The target was a bacterial alpha-galactosidase/6-phospho-beta-glucosidase from family 4 of the glycosyl hydrolases.

Target sequence: MTKFSVVVAGGGSTFTPGIVLMLLVNQDRFPLRALKFYDNDGARQEVIAEACKVILKEKAPDIAFSYTTDPEVAFSDVDFVMAHIRVGKYPMRETG

Starting nanobody, numbered sequentially along the chain: QVQLQESGGGLVQAGGSLRLSCAASERTLNLVAVGWFRQGPGKEREFAAAILWSANRTYYADSVKGRFTISRDNDKNTVYLQMNSLKPDDTAVYYCAADKFLSVKDIGRVSQYDYWGQGTQVTVSS

In silico complex, binder last:
């Protein structure tokens, strides 16, 4: 089964934990091998990402998880980018 | 469960070279990073080098930069540490470590790694 690598752009957003939970409940139709957060605000992202790391270690320990402020690292080997729009829908785009 | 096995340690004269290998004995496709750490006599374990698996990005401690090169074999679950221009101060047990959950800024921190090999001794004689 093909598994996908996803980056959440704007990982320091308060919407990010909800995105993580949505991805976890949909793994049967959208299996993940890796989940990354990218945000240029490292301190804000760290708070959100460390909380999500606890959830991921418990509920999906086989999904590799990382977070960074370096966009070259974040967008390497990524199938999909989820970008936060403050009041909009989550845009999802295939990357190749 | 990730299992790591180091090899390639030994005794070498100052100025010499060694290549360490770290083989993952199980599936490693879900790894974020692999790193090399070392512990000299009477010292705490310290960072030497690391590679981010997906980005193929490498990181080095200042004390080894320009002398050590970390790389990986794309066809195998193996990471290498090429150590050139070795000094007596490089004498240490070298540990391979891996992690599935990483803040990239903390790639050089011992506490960030959940999986460790047993270590291989490198001794550099003067």

All structures and binding outcomes described here were predicted by computation, and none was measured in an experiment.

## Mutant 1: F101T/L102K

The starting nanobody served as the reference, the design to beat. Its CDR3 residue F101 nestled against target K53, L56, K57, P61 and F65, while L102 formed backbone hydrogen bonds with target F65 and Y67.

Predicted affinity decreased sharply with F101T/L102K, and no reliable binding arrangement emerged. Threonine probably could not fill the space left by the aromatic ring, though the new lysine may also have contributed.

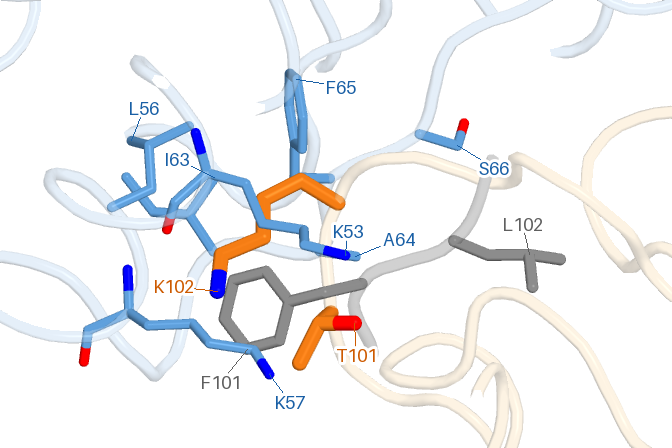
F101T/L102K overlaid on the reference pose near target K53, L56, K57 and F65, with old side chains gray, new ones orange and target residues blue. These views use one predicted model apiece and draw its polar contacts as dashes; the text goes by what most predictions agree on, which may be fewer bonds.

## Mutant 2: A55F/R57H/K100M

In CDR2, A55 touched target V73, and R57 formed salt bridges with target D70 and E72. In CDR3, K100 paired with target D62 and bonded to the backbone of target F65.

The calculation strongly disfavored this mutant and could not place it with confidence. Removing positive charges opposite acidic residues was a plausible cause, as was crowding by the phenylalanine.

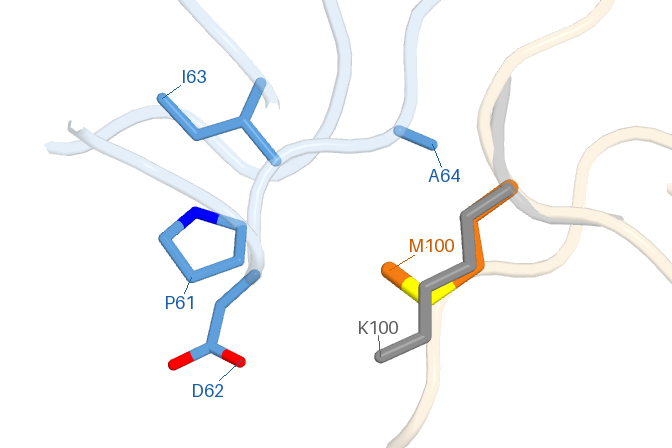
K100M beside target P61, D62, I63 and A64.

## Mutant 3: N30S/A55G/R109P

N30 in CDR1 hydrogen-bonded to the backbone of target D62, and A55 rested on target V73. R109 in CDR3 had no consistent partner.

The result was a large decrease in predicted affinity, with no dependable model of the complex. Glycine can loosen a loop and proline restricts its backbone, so altered loop shapes may have mattered more than direct contacts.

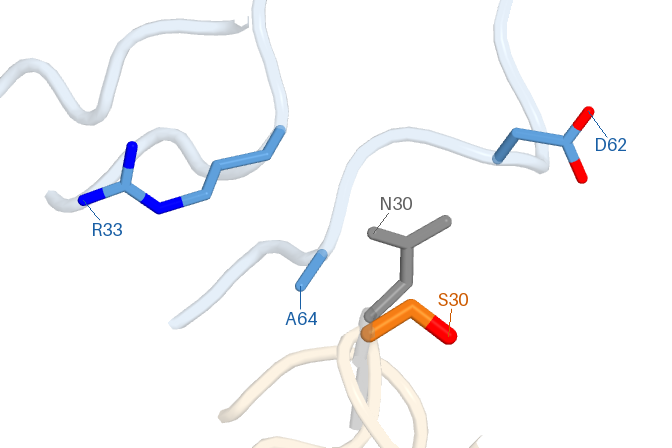
N30S overlaid on the reference pose near target R33, D62 and A64.

## Mutant 4: V32M/S54Q/K105V

These mutations spanned all three binding loops. V32 lay against target strand residues A64 and S66, S54 touched target D77, and K105 formed a salt bridge with E46 on a target helix.

This combination was heavily disfavored, and its position on the target was uncertain. The longer methionine and glutamine may not have fitted, and valine could not preserve the charge pairing.

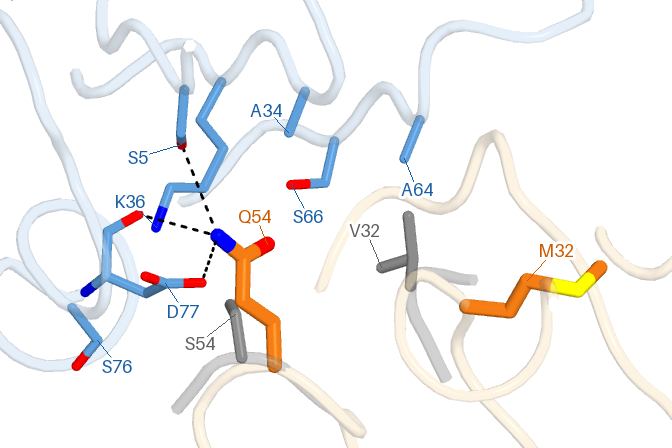
S54Q and V32M near target K36, A64, S66 and D77.

## Mutant 5: N30P/V32I/L102I

Proline replaced N30, the hydrogen-bond partner of target D62. Isoleucines replaced V32, which sat on target A64 and S66, and L102, whose backbone paired with target F65 and Y67.

Predicted affinity was essentially unchanged, so the reference stayed. P30 lost the hydrogen bond and only grazed target R33 and A64, while I32 added target F65 and I102 kept the backbone pairing. Elsewhere, binder R57 and K100 picked up contacts with target V73 and A64, respectively, but binder D106 approached the like-charged target E46. Small gains and losses may have cancelled.

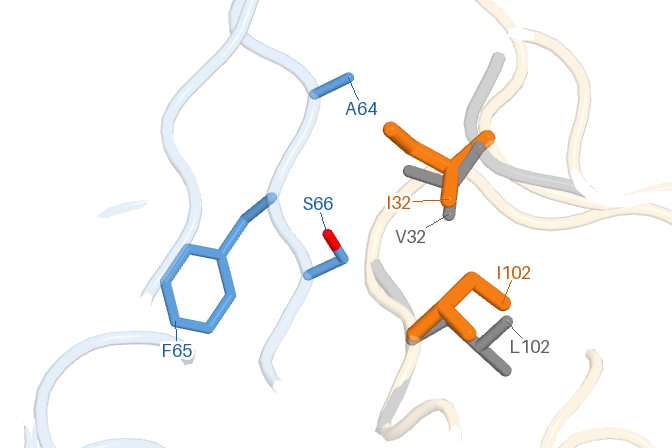
V32I and L102I alongside target A64, F65 and S66.

## Mutant 6: N30R/S54K/D114F

Binder N30 and S54 contacted the acidic target residues D62 and D77, respectively. D114 in CDR3 formed a salt bridge with target K57.

Predicted affinity fell steeply, and the model settled on no convincing complex. The new positive charges looked complementary to the target, but long side chains also need room and suitable geometry. Their effects could not be separated from that of D114F.

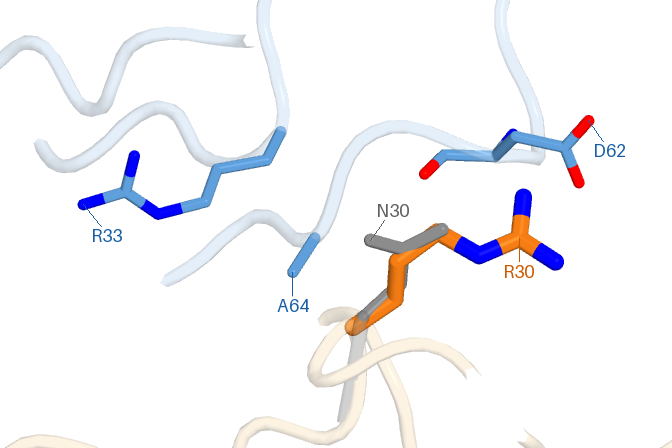
N30R overlaid on the reference pose beside target R33, D62 and A64.

## Mutant 7: S103Q/V104S/K105R

Along CDR3, S103 touched target Y67, V104 bonded to that residue's backbone while leaning on target T68 and V73, and K105 paired with target E46.

The calculation disfavored the mutant by a wide margin and left its contacts unresolved. Arginine retained the charge, so lost nonpolar packing at binder position 104 or extra length at 103 seemed likelier causes, although neither was tested alone.

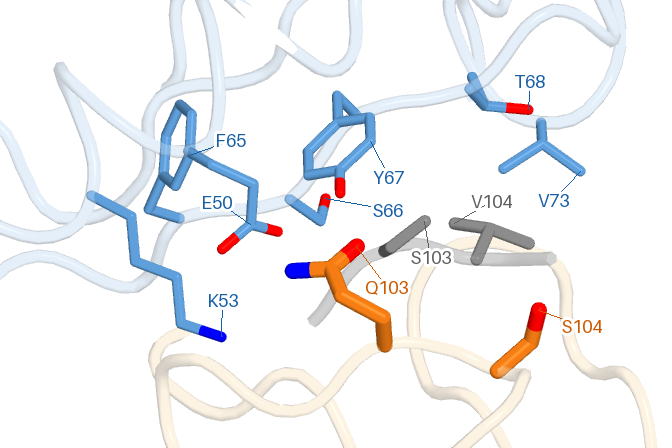
V104S and S103Q near target S66, Y67, T68 and V73.

## Mutant 8: L52V/S54T/A55I

All three mutations fell in CDR2, where L52 and A55 met target V73 and S54 met target D77.

A large drop in predicted affinity followed, without a trustworthy bound structure. Each new side chain branches right next to the backbone, and together they may have strained the loop or crowded the target surface.

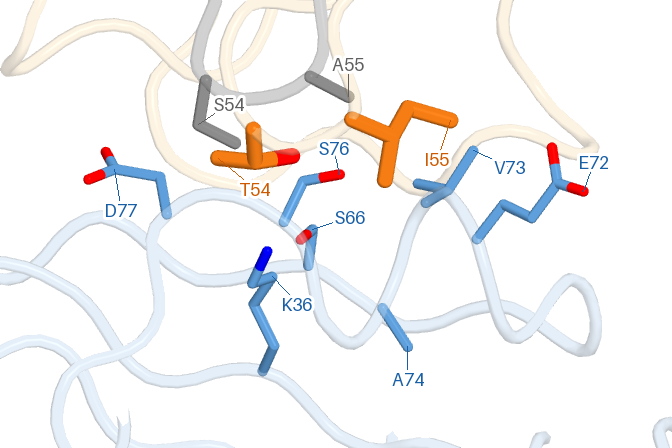
S54T and A55I overlaid on the reference pose near target K36, V73 and D77.

## Mutant 9: F101L/S103L

Leucine replaced both F101, which occupied the patch around target L56 and F65, and S103, which lay against target Y67.

The pair was strongly disfavored, and no clear binding mode remained. Leucine is hydrophobic but lacks phenylalanine's broad, flat face. Together with mutant 1, this suggested that the patch needed the ring, with the caveat that both mutants carried a second mutation.

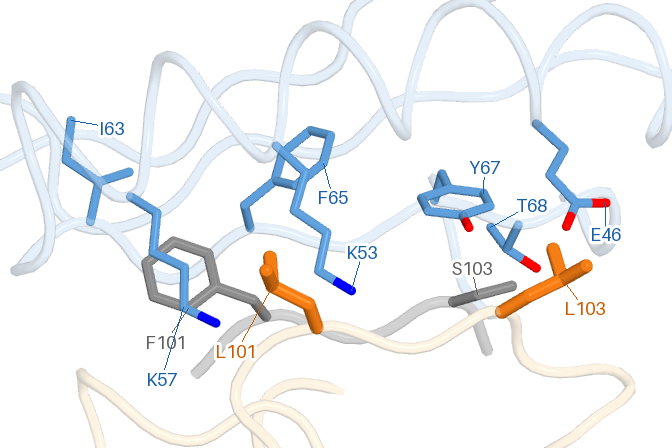
F101L/S103L among target K53, K57, F65 and Y67.

## Mutant 10: Y59F/S103N/V110P

Y59 in CDR2 only brushed target V73. In CDR3, S103 touched target Y67, and V110 made no lasting contact.

Predicted affinity increased, and this mutant became the reference. N103 kept the packing against target Y67 and added a hydrogen bond to it. Neither F59 nor P110 engaged the target, and binder A55 lost its contact with target V73. The short amide's new bond was the most visible explanation, but proline might also have steadied CDR3.

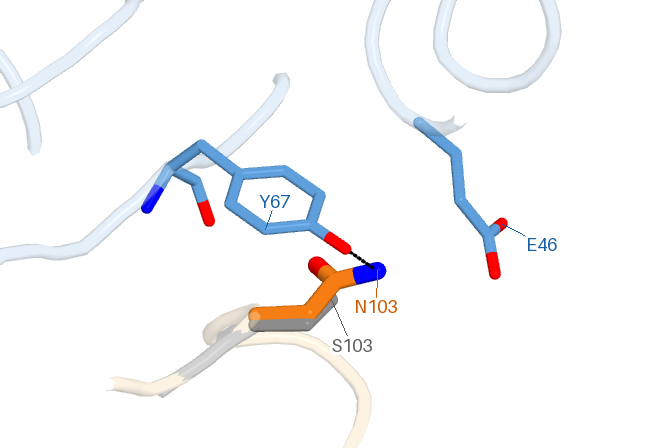
S103N with target E46 and Y67.

## Mutant 11: N30S/Q112E

In the new reference, N30 lay against target R33 and hydrogen-bonded to the backbone of target D62. Q112 in CDR3 just reached target K53.

The calculation had no real preference, and the mutations were not kept. S30 preserved the hydrogen bond, while E112 stayed at the fringe of target K53 without forming a salt bridge. Tolerance of N30S here pointed toward A55G or R109P as the trouble in mutant 3.

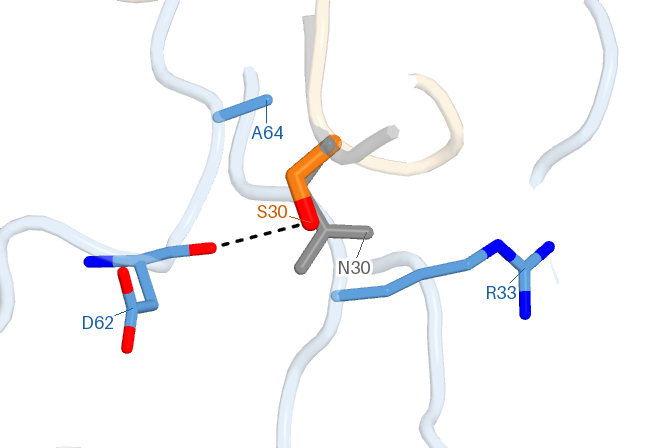
N30S near target R33, D62 and A64.

## Mutant 12: T28I/F59Y/D99N

None of the old residues, T28 in CDR1, F59 in CDR2 or D99 in CDR3, held a steady contact with the target. F59Y restored the original tyrosine.

The mutant was favored by the calculation and took over as the reference. Y59 again skimmed target V73, while I28 and N99 found no regular partners. Binder N30 lost its hydrogen bond to target D62, and binder D114 lost its salt bridge to target K57. The contacts did not explain the gain, which may have arisen within the nanobody's loops.

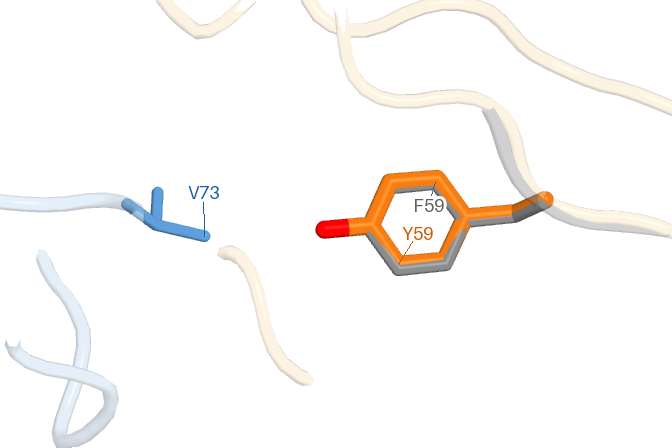
F59Y beside target V73.

## Mutant 13: R57Q/Y59G/V104I

Binder R57 paired with target D70 and E72, and Y59 lightly touched target V73. Binder V104 bonded to the backbone of target Y67 and rested against target T68 and V73.

Predicted affinity decreased greatly. Q57 contacted target V73 and hydrogen-bonded to target S76, but the salt bridges were gone. I104 kept the valine's contacts and added target S66. The lost charge pairing probably outweighed these additions, though the glycine or the larger residue at 104 could have shared the blame.

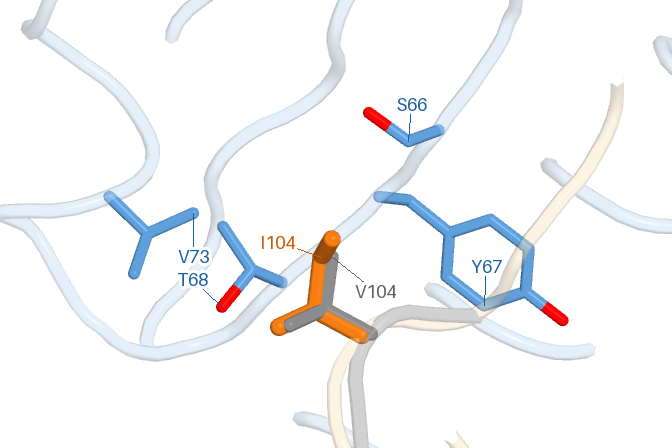
V104I against target S66, Y67, T68 and V73.

## Mutant 14: V32I/L102Y/V104P

Binder V32 covered target A64, F65 and S66. L102 and V104 supplied backbone hydrogen bonds to the same target strand, at F65 and Y67.

The calculation heavily disfavored this set and gave no credible placement. Proline has no backbone NH to donate and fits poorly within paired strands, making V104P a natural suspect. The bulky tyrosine may have added to the problem, whereas V32I had been tolerated in mutant 5.

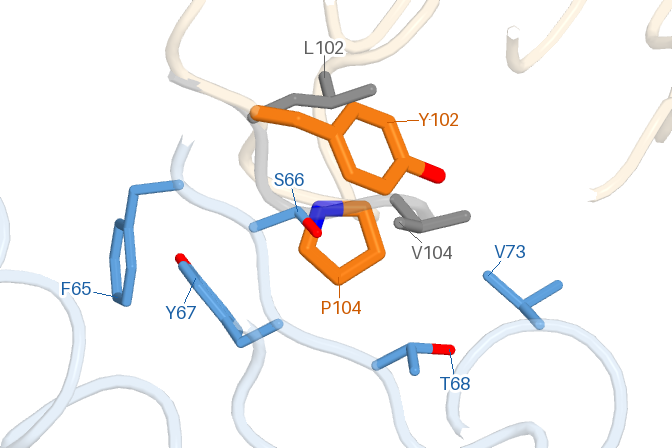
L102Y and V104P along target F65, S66, Y67 and T68.

## Mutant 15: N30E/Y59E/L102F

Binder N30 made only glancing contact with target D62 and A64, as did Y59 with target V73. Binder L102 paired through its backbone with target F65 and Y67.

Predicted affinity dropped far below that of the reference, and the interface could not be modelled reliably. The glutamates may have been repelled by a target face bearing D62, D70 and E72. An aromatic residue at binder position 102 was again a possible burden.

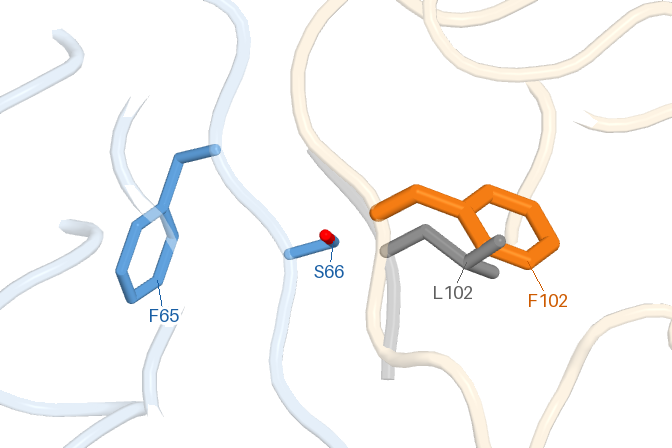
L102F overlaid on the reference pose next to target F65 and S66.

## Mutant 16: L52I/W53L

These residues were neighbors in CDR2. L52 pressed against target V73, while W53 had no persistent target contact.

The calculation favored the pair, and both mutations were carried into a new reference. I52 only grazed target V73, L53 made no steady contact, and binder V104 also lost its packing on V73. Nothing in those changes accounted for the increase in predicted affinity. Removing the large tryptophan might have let CDR2 settle more comfortably.

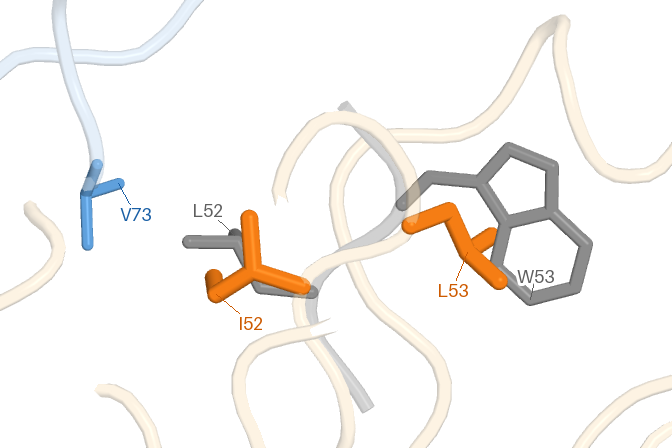
L52I/W53L near target V73.

## Mutant 17: L31M/S54R/L102F

L31 in CDR1 lay at the edge of target A64. Binder S54 now hydrogen-bonded to target K36, and L102 still paired with the backbone of target F65 and Y67.

Predicted affinity decreased sharply, and the nanobody shifted on the target. R54 gained a salt bridge with target D77 but came close to the positively charged target R33. M31 had no stable contact, and F102 kept the backbone bonds. Binder V32 lost target F65, and binder K100 lost its salt bridge with target D62. Accommodating the arginine or the phenylalanine may have pulled the interface out of alignment.

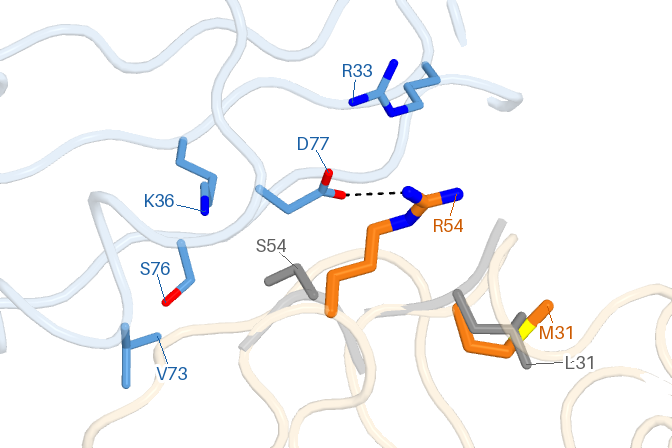
S54R and L31M with target R33, K36 and D77.

## Mutant 18: N30D/L31K/V104M

Binder N30 and L31 both faintly touched target A64. Binder V104 bonded to the backbone of target Y67 and lay against target Y67 and T68.

This mutant was disfavored, and the reference stood. D30 still brushed target A64, while K31 lost that contact. M104 kept the valine's interactions and extended to target S66 and V73. Binder K100 gained packing and a hydrogen bond with target D62, but binder V32 slipped off target F65. The added contacts did not raise predicted affinity, perhaps because methionine's bulk or the new CDR1 charges disturbed the fit.

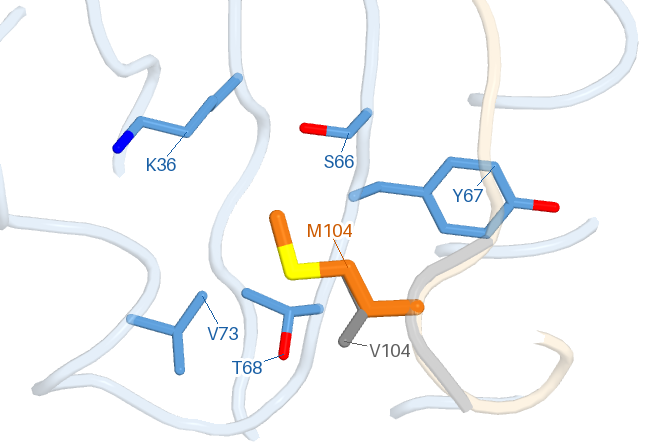
V104M among target S66, Y67, T68 and V73.

## The final design and what the predictions favored

The best design overall was mutant 16: QVQLQESGGGLVQAGGSLRLSCAASERILNLVAVGWFRQGPGKEREFAAAIILSANRTYYADSVKGRFTISRDNDKNTVYLQMNSLKPDDTAVYYCAANKFLNVKDIGRPSQYDYWGQGTQVTVSS

It differed from the start by T28I/L52I/W53L/D99N/S103N/V110P, with position 59 back at tyrosine. Its predicted affinity was far higher than that of the starting nanobody, and its interface was modelled with confidence.

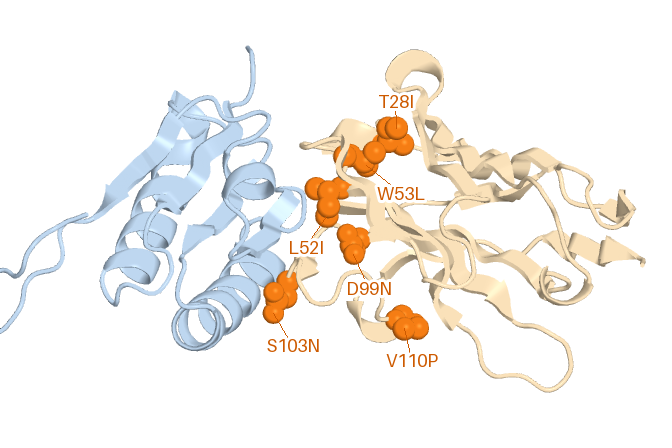
The whole final complex, with the target pale blue, the binder pale orange and side chains that differ from the start as orange spheres.

The predictions favored a binder that laid CDR3 along the target strand, with the backbones of K100, L102 and V104 hydrogen-bonding to target F65 and Y67. Along that stretch, they preferred an aromatic F101 for the patch around target L56, leucine or isoleucine at 102, a short polar N103 to bond with target Y67, and a compact valine at 104. Binder V32 covered the target strand from A64 to S66, and isoleucine was tolerated there too.

Around this core, the favored designs kept positive charges at binder K100, facing target D62, and binder R57, facing target D70 and E72. A small polar S54 suited the space beside target K36. The hydrogen bond from binder N30 and the salt bridge from binder D114 appeared dispensable.

Because mutations always came in groups, these preferences remained inferences, and some gains had no explanation in the contacts. Within those limits, the predictions argued against removing the binder's ring at 101, neutralizing 57 or 100, enlarging 54, 55 or 104, and placing an aromatic residue at 102 or a proline in the paired stretch of CDR3.